User: A phenylalanine on a strand, with leucines, isoleucines and a loop nearby, marks this site on a gas vesicle protein from Streptomycetaceae. The binder is a nanobody.

Target: MIPTLITLPRTAADEIGPRRPGAIYQNADGRFEVLALITDSREAAQLLRRDSARWAVIVRDTLRPDGQPFAVGSVWTTSDYLLREGRPAYTQAA

Starting binder: EVQLVESGGGLVQPGGSLRLSCAASGFSLTRFDEIHWVRRAPGKGEELVARILLVGGSTYYADSVKGRFTISADISKNTAYLQMNSLRVEDTAVYYCARKPLPVRDGGGGGGSDHWGQGTLVTVSS

The predicted pose of the binder on its target:
Amino acid sequence: MIPTLITLPRTAADEIGPRRPGAIYQNADGRFEVLALITDSREAAQLLRRDSARWAVIVRDTLRPDGQPFAVGSVWTTSDYLLREGRPAYTQAA
Amino acid sequence: EVQLVESGGGLVQPGGSLRLSCAASGFSLTRFDEIHWVRRAPGKGEELVARILLVGGSTYYADSVKGRFTISADISKNTAYLQMNSLRVEDTAVYYCARKPLPVRDGGGGGGSDHWGQGTLVTVSS
Repeated sequence: MIPTLITLPRTAADEIGPRRPGAIYQNADGRFEVLALITDSREAAQLLRRDSARWAVIVRDTLRPDGQPFAVGSVWTTSDYLLREGRPAYTQAA
Repeated sequence: EVQLVESGGGLVQPGGSLRLSCAASGFSLTRFDEIHWVRRAPGKGEELVARILLVGGSTYYADSVKGRFTISADISKNTAYLQMNSLRVEDTAVYYCARKPLPVRDGGGGGGSDHWGQGTLVTVSS
């Protein structure tokens, strides 16, 4: 299946930063692989249990490979470090 | 009533195959759920065998089963599966499935409770 190009508002894109499926990033809490990006606001609000949420990122802790994935709504900051870029497949036309 | 019902267990010779099913009733699987297969062998604790995140399809397998077992799910049938190939005597165990809602980082109450099945026995013996 060819994925649809995700078009995000500028504020959401800035807040998500470079997190795309397949990306690996690190911060003070650990090292994480991005598994999915949820950009439907209704789904994100439901998933994060916050009515104001507009997006969510699903990650797994790469240092605990048997651990359950989890959702985050945290904003990308200078305390986050991208270790591996995610898949560019989301640049394909809708 | 909320249930997960495992089926497909039984007696099989080493090298054989079984397909376990885990059918949900009384609730619907969603793309934000994970399905876990856990086994308990006599004299051993629980071992996570496999899990699948329904959105995106990301999987994890224990090293002991990699390459032999495949987890899958069909949301439209409200059912998850564990295909077990090249079975070995050490795979003998009661196999349980669980539906676990995806947790949220902030440690809030999460997306509801875990649901567990009652288990299905797999015996691998010559």

How are swaps judged?

Model: Every structure and effect comes from a computed assessment of the interface, not from measurement. Each trial is compared with the template, the best design so far. Numbering is sequential along each chain, with no antibody scheme.

User: What do Pro103Met and Gly112Tyr, both in CDR3, do to binding strength?

Model: Predicted strength decreases. Methionine keeps proline's contact with target Phe70 but loses Gln68 and the backbone hydrogen bond to Ala71. Binder Glu34 also loses its bond to target Gln68. Position 112 makes no lasting contact, though either swap could be responsible.

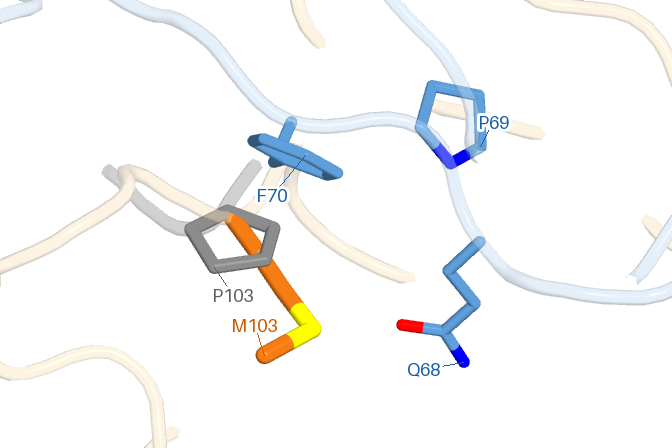
Pro103Met, with the old side chain gray, the new one orange, and target Gln68, Pro69 and Phe70 blue. The close-ups each come from a single predicted structure, whose polar contacts are dashed; the text follows the consensus of the predictions, so the two can differ.

User: With Pro101Leu and Gly112Ala in CDR3, is binding tightened or loosened?

Model: Seemingly neither, in the prediction. Proline's backbone bond to target Gln68 gives way to glancing contacts with Arg49 and Gln68, so that bond looks dispensable. Binder Ala112 stays unengaged.

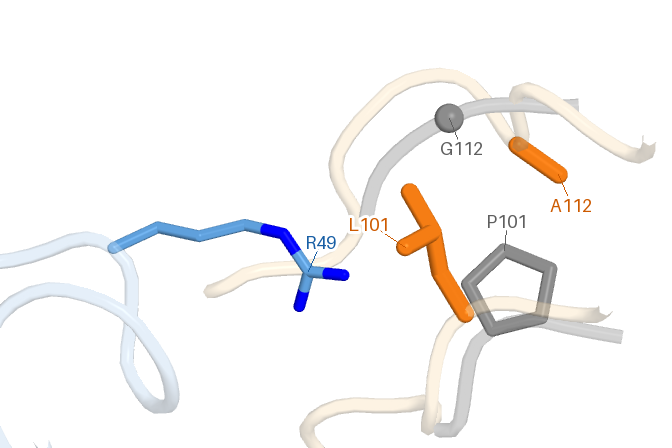
Pro101Leu and Gly112Ala, with target Arg49.

User: Is Pro103Trp an improvement over the template?

Model: No, it's predicted to be on par. Tryptophan still lies against target Gln68 and Phe70 and hydrogen-bonds to Gln68, while its backbone bond moves from Ala71 to Pro69. Binder Arg51 loses bonds, so gains and losses may cancel.

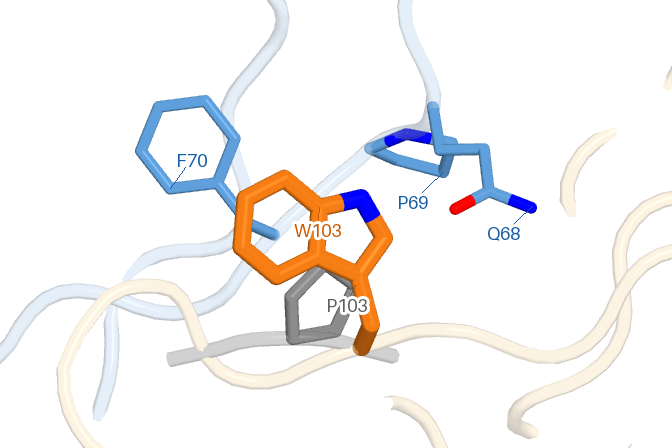
Pro103Trp, with target Gln68, Pro69 and Phe70.

User: Is binding worse or better with Arg51Met in CDR2?

Model: Far worse, as modelled. Arginine hydrogen-bonds to the target's loop backbone at Pro65, Asp66 and Gly67. Methionine's side chain cannot donate such bonds, which probably explains why the variant has no reliable placement.

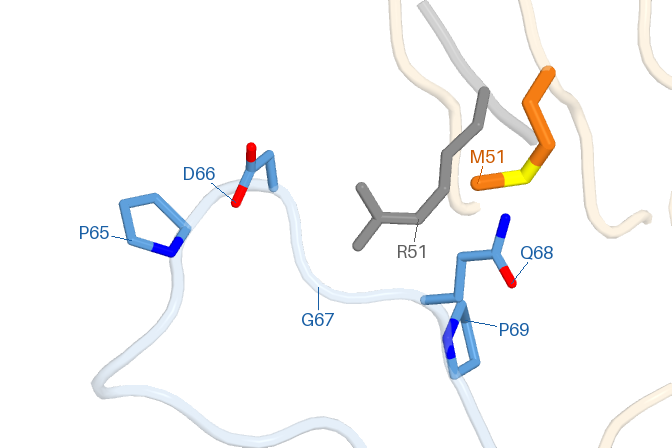
Arg51Met, with the target loop from Pro65 to Pro69.

User: Is Arg31Tyr in CDR1 likely to reinforce the interaction?

Model: No, it's expected to undermine it. Tyrosine lacks the charge for arginine's salt bridge to Glu43 on the target's helix. That is a plausible cause, though the variant's position is uncertain.

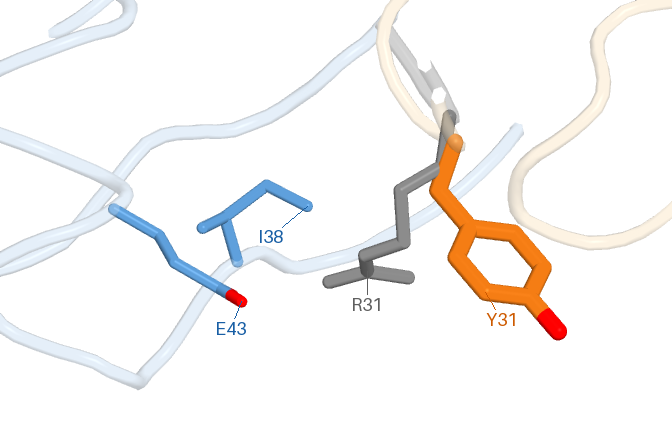
Arg31Tyr, with target Ile38 and Glu43.

User: Does Pro103Asp impair binding?

Model: No, predicted binding is left intact. Aspartate retains the contact with target Phe70 and the backbone bond to Ala71. Proline, tryptophan and aspartate all pair with the target's backbone while methionine does not, suggesting that this pairing matters more than the side chain.

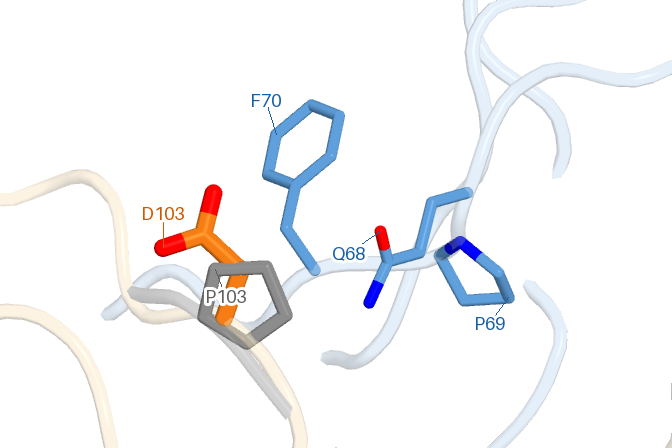
Pro103Asp, with target Gln68, Pro69 and Phe70.

User: What is the impact of Lys100Arg in CDR3?

Model: Computed binding strength decreases. Both residues are positive and only graze target Gln68, so the contacts don't explain the drop.

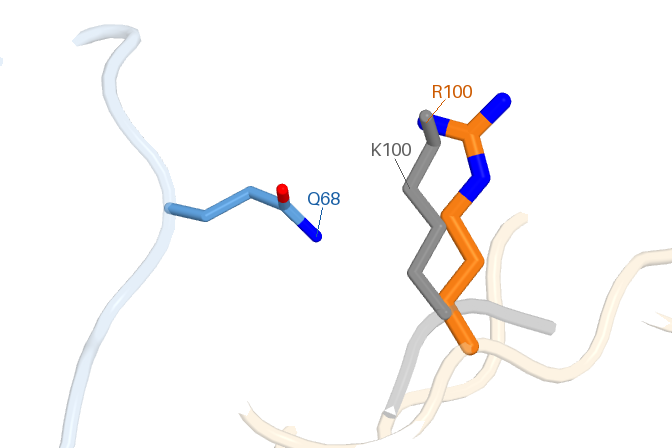
Lys100Arg, with target Gln68.

User: Do Gly110Gln and Gly111Glu in CDR3 tighten or loosen binding?

Model: Neither, by the look of the prediction. The glycines merely brush target Arg49. Glutamine skims Gln68 and glutamate skims Arg49, forming no salt bridge.

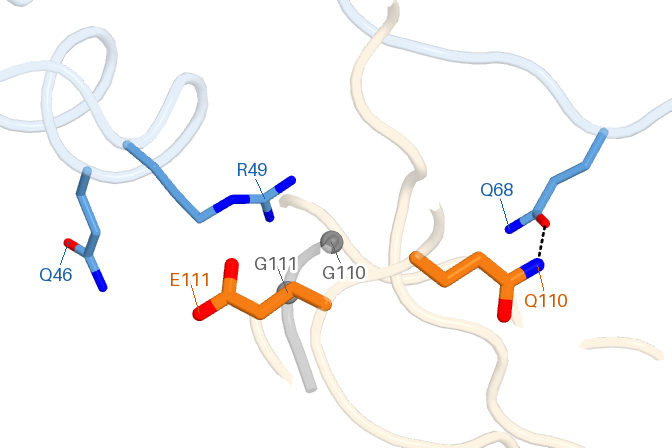
Gly110Gln and Gly111Glu, with target Gln46, Arg49 and Gln68.

User: Is Glu34Ser in CDR1 with Leu102Ile in CDR3 an improvement?

Model: No, it's a large predicted step backward. In the template, glutamate hydrogen-bonds to target Gln68, and leucine nestles among target Leu47, Ile58, Pro69 and Phe70. The variant cannot be placed with confidence, and neither swap can be singled out. The starting design remains the template.

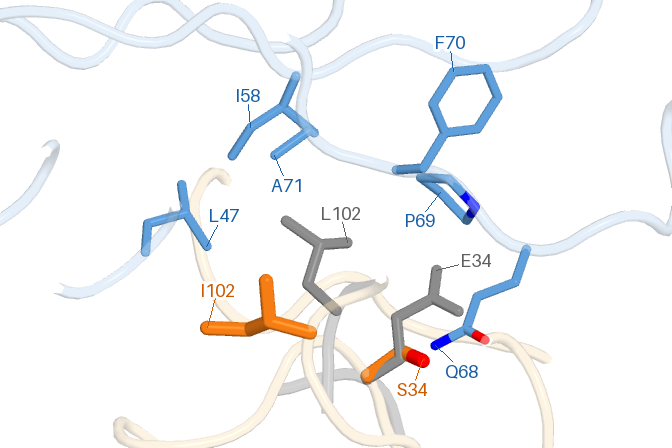
Glu34Ser and Leu102Ile laid onto the earlier design's pose, with target Leu47, Ile58, Gln68 and Phe70.

User: Is binding worse or better with Phe32Leu in CDR1?

Model: Better, as predicted. Leucine keeps the ring's contacts with target Ile38, Glu43 and Leu47, while binder Leu53 and Val55 now reach target Ile58 and Ile38, respectively. The smaller side chain may let CDR2 settle onto these hydrophobic strand residues. This becomes the template.

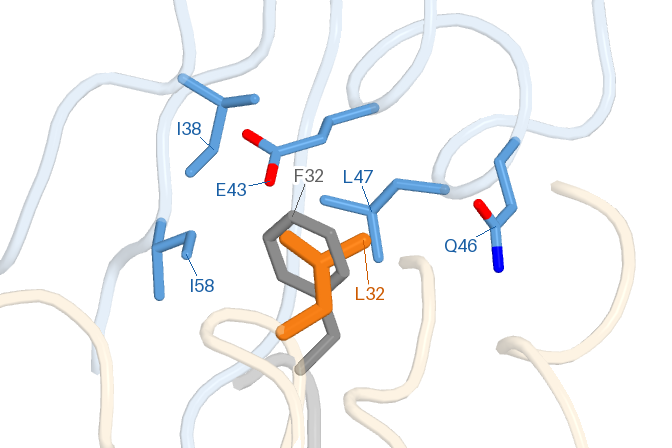
Phe32Leu, with target Ile38, Glu43, Leu47 and Ile58.

User: Are Leu32Phe and, in CDR3, Gly108Pro likely to reinforce the interaction?

Model: No, they're predicted to undermine it. Proline adds a contact with target Arg49, and phenylalanine touches the same residues as leucine, but binder Val55 leaves target Ile38. That fits the idea of the ring holding CDR2 away.

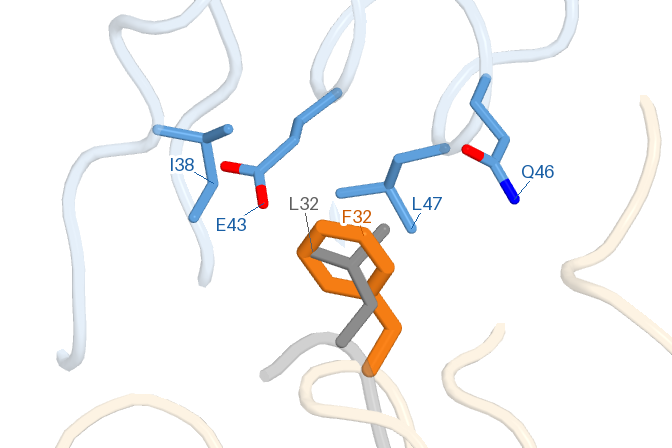
Leu32Phe, with target Ile38, Glu43, Gln46 and Leu47.

User: Do Leu102Ile and Gly110Ser impair binding?

Model: No, they improve predicted binding, and both enter the template. Isoleucine, branched nearer the backbone, keeps target Leu47 and trades Ile58 and Pro69 for Phe70. Target Arg49 gains a backbone hydrogen bond from binder Ser110 and a contact with binder Val104. The credit can't be divided, but the earlier setback with Leu102Ile now points tentatively to Glu34Ser.

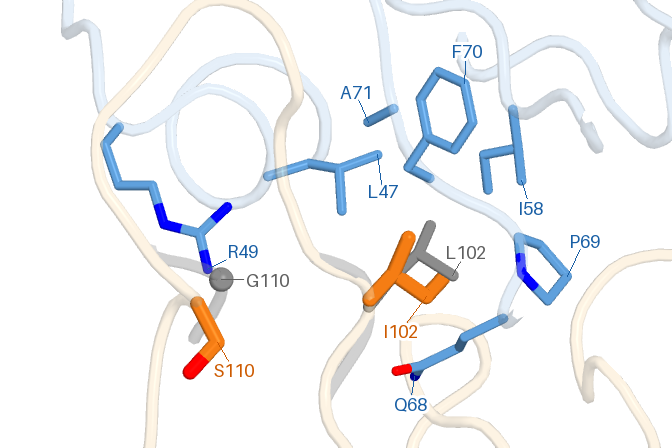
Leu102Ile and Gly110Ser, with target Leu47, Arg49, Ile58 and Phe70.

User: How do Lys100Arg and Asp106Gly in CDR3 affect binding strength?

Model: Predicted strength is unaffected. Position 100 still grazes target Gln68, position 106 holds no stable contact, and binder Ser110 loses its bond to target Arg49. The contacts leave it unclear why Lys100Arg is tolerated here. Neither swap is kept.

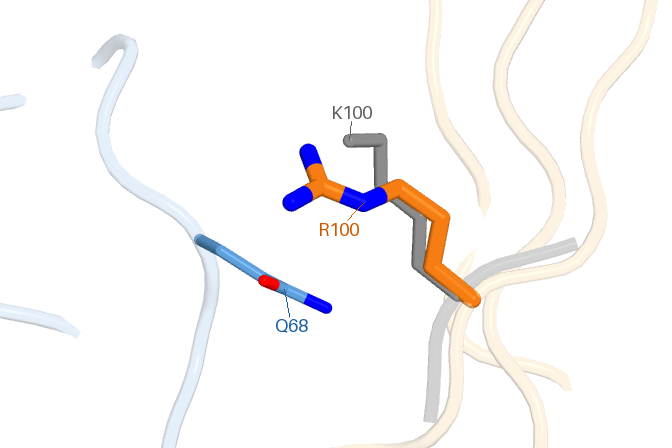
Lys100Arg, with target Gln68.

User: With Glu34Ile and Pro101Arg, is binding tightened or loosened?

Model: Tightened, going by the prediction, and both join the template. Isoleucine rests on target Pro69 as glutamate does, and may suit that nonpolar ring better. Arginine exchanges proline's backbone bond to target Gln68 for packing against Leu47, perhaps through its long carbon stem. Binder Ile102 also reaches target Ala71, while contacts with target Pro65 lapse. Either swap could drive the gain.

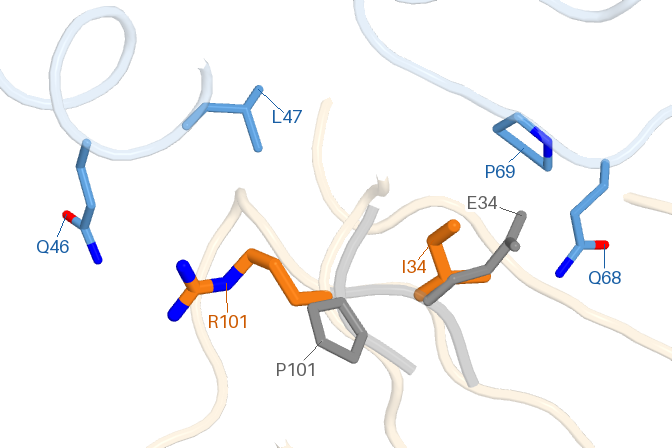
Glu34Ile and Pro101Arg, with target Gln46, Leu47, Gln68 and Pro69.

User: Does Ile34Pro improve on the template?

Model: No, it's a large step backward in the modelling. The contact with target Pro69 disappears, and binder Arg101 sits near the like charge of target Arg49. Proline restricts the backbone and lacks an amide hydrogen, so it may distort the end of CDR1.

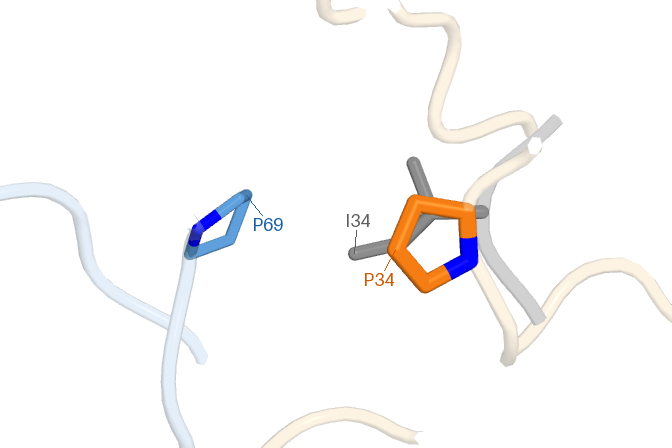
Ile34Pro, with target Pro69.

User: Is binding worse or better with Gly107Leu in CDR3?

Model: Neither; it's predicted to be unchanged. Leucine reaches target Arg49 where glycine has no regular partner, but binder Leu32 and Val55 lose target Glu43 and Ile38, possibly offsetting the gain. The template stays.

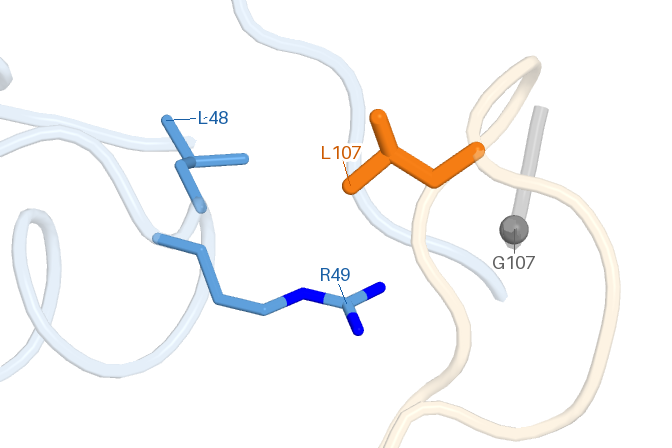
Gly107Leu, with target Leu48 and Arg49.

User: Is Gly108Pro alone likely to reinforce the interaction?

Model: No, it's expected to leave it as is, and the swap isn't kept. Neither residue engages the target steadily. This suggests that Leu32Phe is the costly half of the earlier pair, although the template differs.

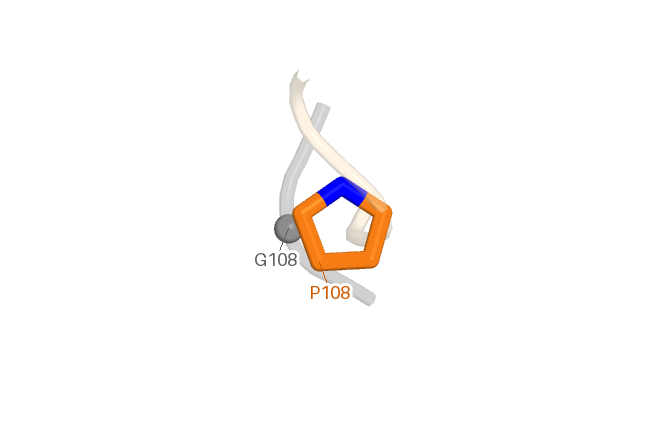
Gly108Pro, with no target residue near enough to draw.

User: Which design is best overall, and what does this target want?

Model: The best carries Phe32Leu, Glu34Ile, Pro101Arg, Leu102Ile and Gly110Ser. It is predicted to bind far better than the start, with a confidently modelled interface.

Final binder: EVQLVESGGGLVQPGGSLRLSCAASGFSLTRLDIIHWVRRAPGKGEELVARILLVGGSTYYADSVKGRFTISADISKNTAYLQMNSLRVEDTAVYYCARKRIPVRDGGGSGGSDHWGQGTLVTVSS

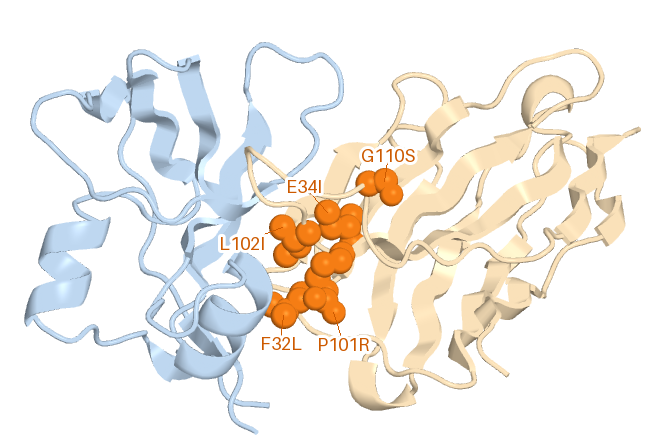
The final complex, with the target pale blue, the binder pale orange and side chains that differ from the start as orange spheres.

The predictions favor a hydrophobic center held by arginines. Binder Arg31 pairs with target Glu43, and binder Arg51 bonds to the target backbone at Asp66 and Gly67. Binder Arg105, never varied, pairs with target Asp29.

In the center, they favor aliphatic side chains: leucine at 32 against the target's helix, isoleucine at 34 on target Pro69, and isoleucine at 102 among target Leu47, Ile58 and Phe70. Binder Arg101 also covers target Leu47, though the gains at 34, 101 and 102 come only from paired swaps. Position 103 appears to accept varied side chains as long as backbone pairing survives, and the glycine-rich stretch of CDR3 is largely tolerant.

They argue against removing the arginines at 31 and 51, restoring phenylalanine at 32, and putting proline, or possibly serine, at 34.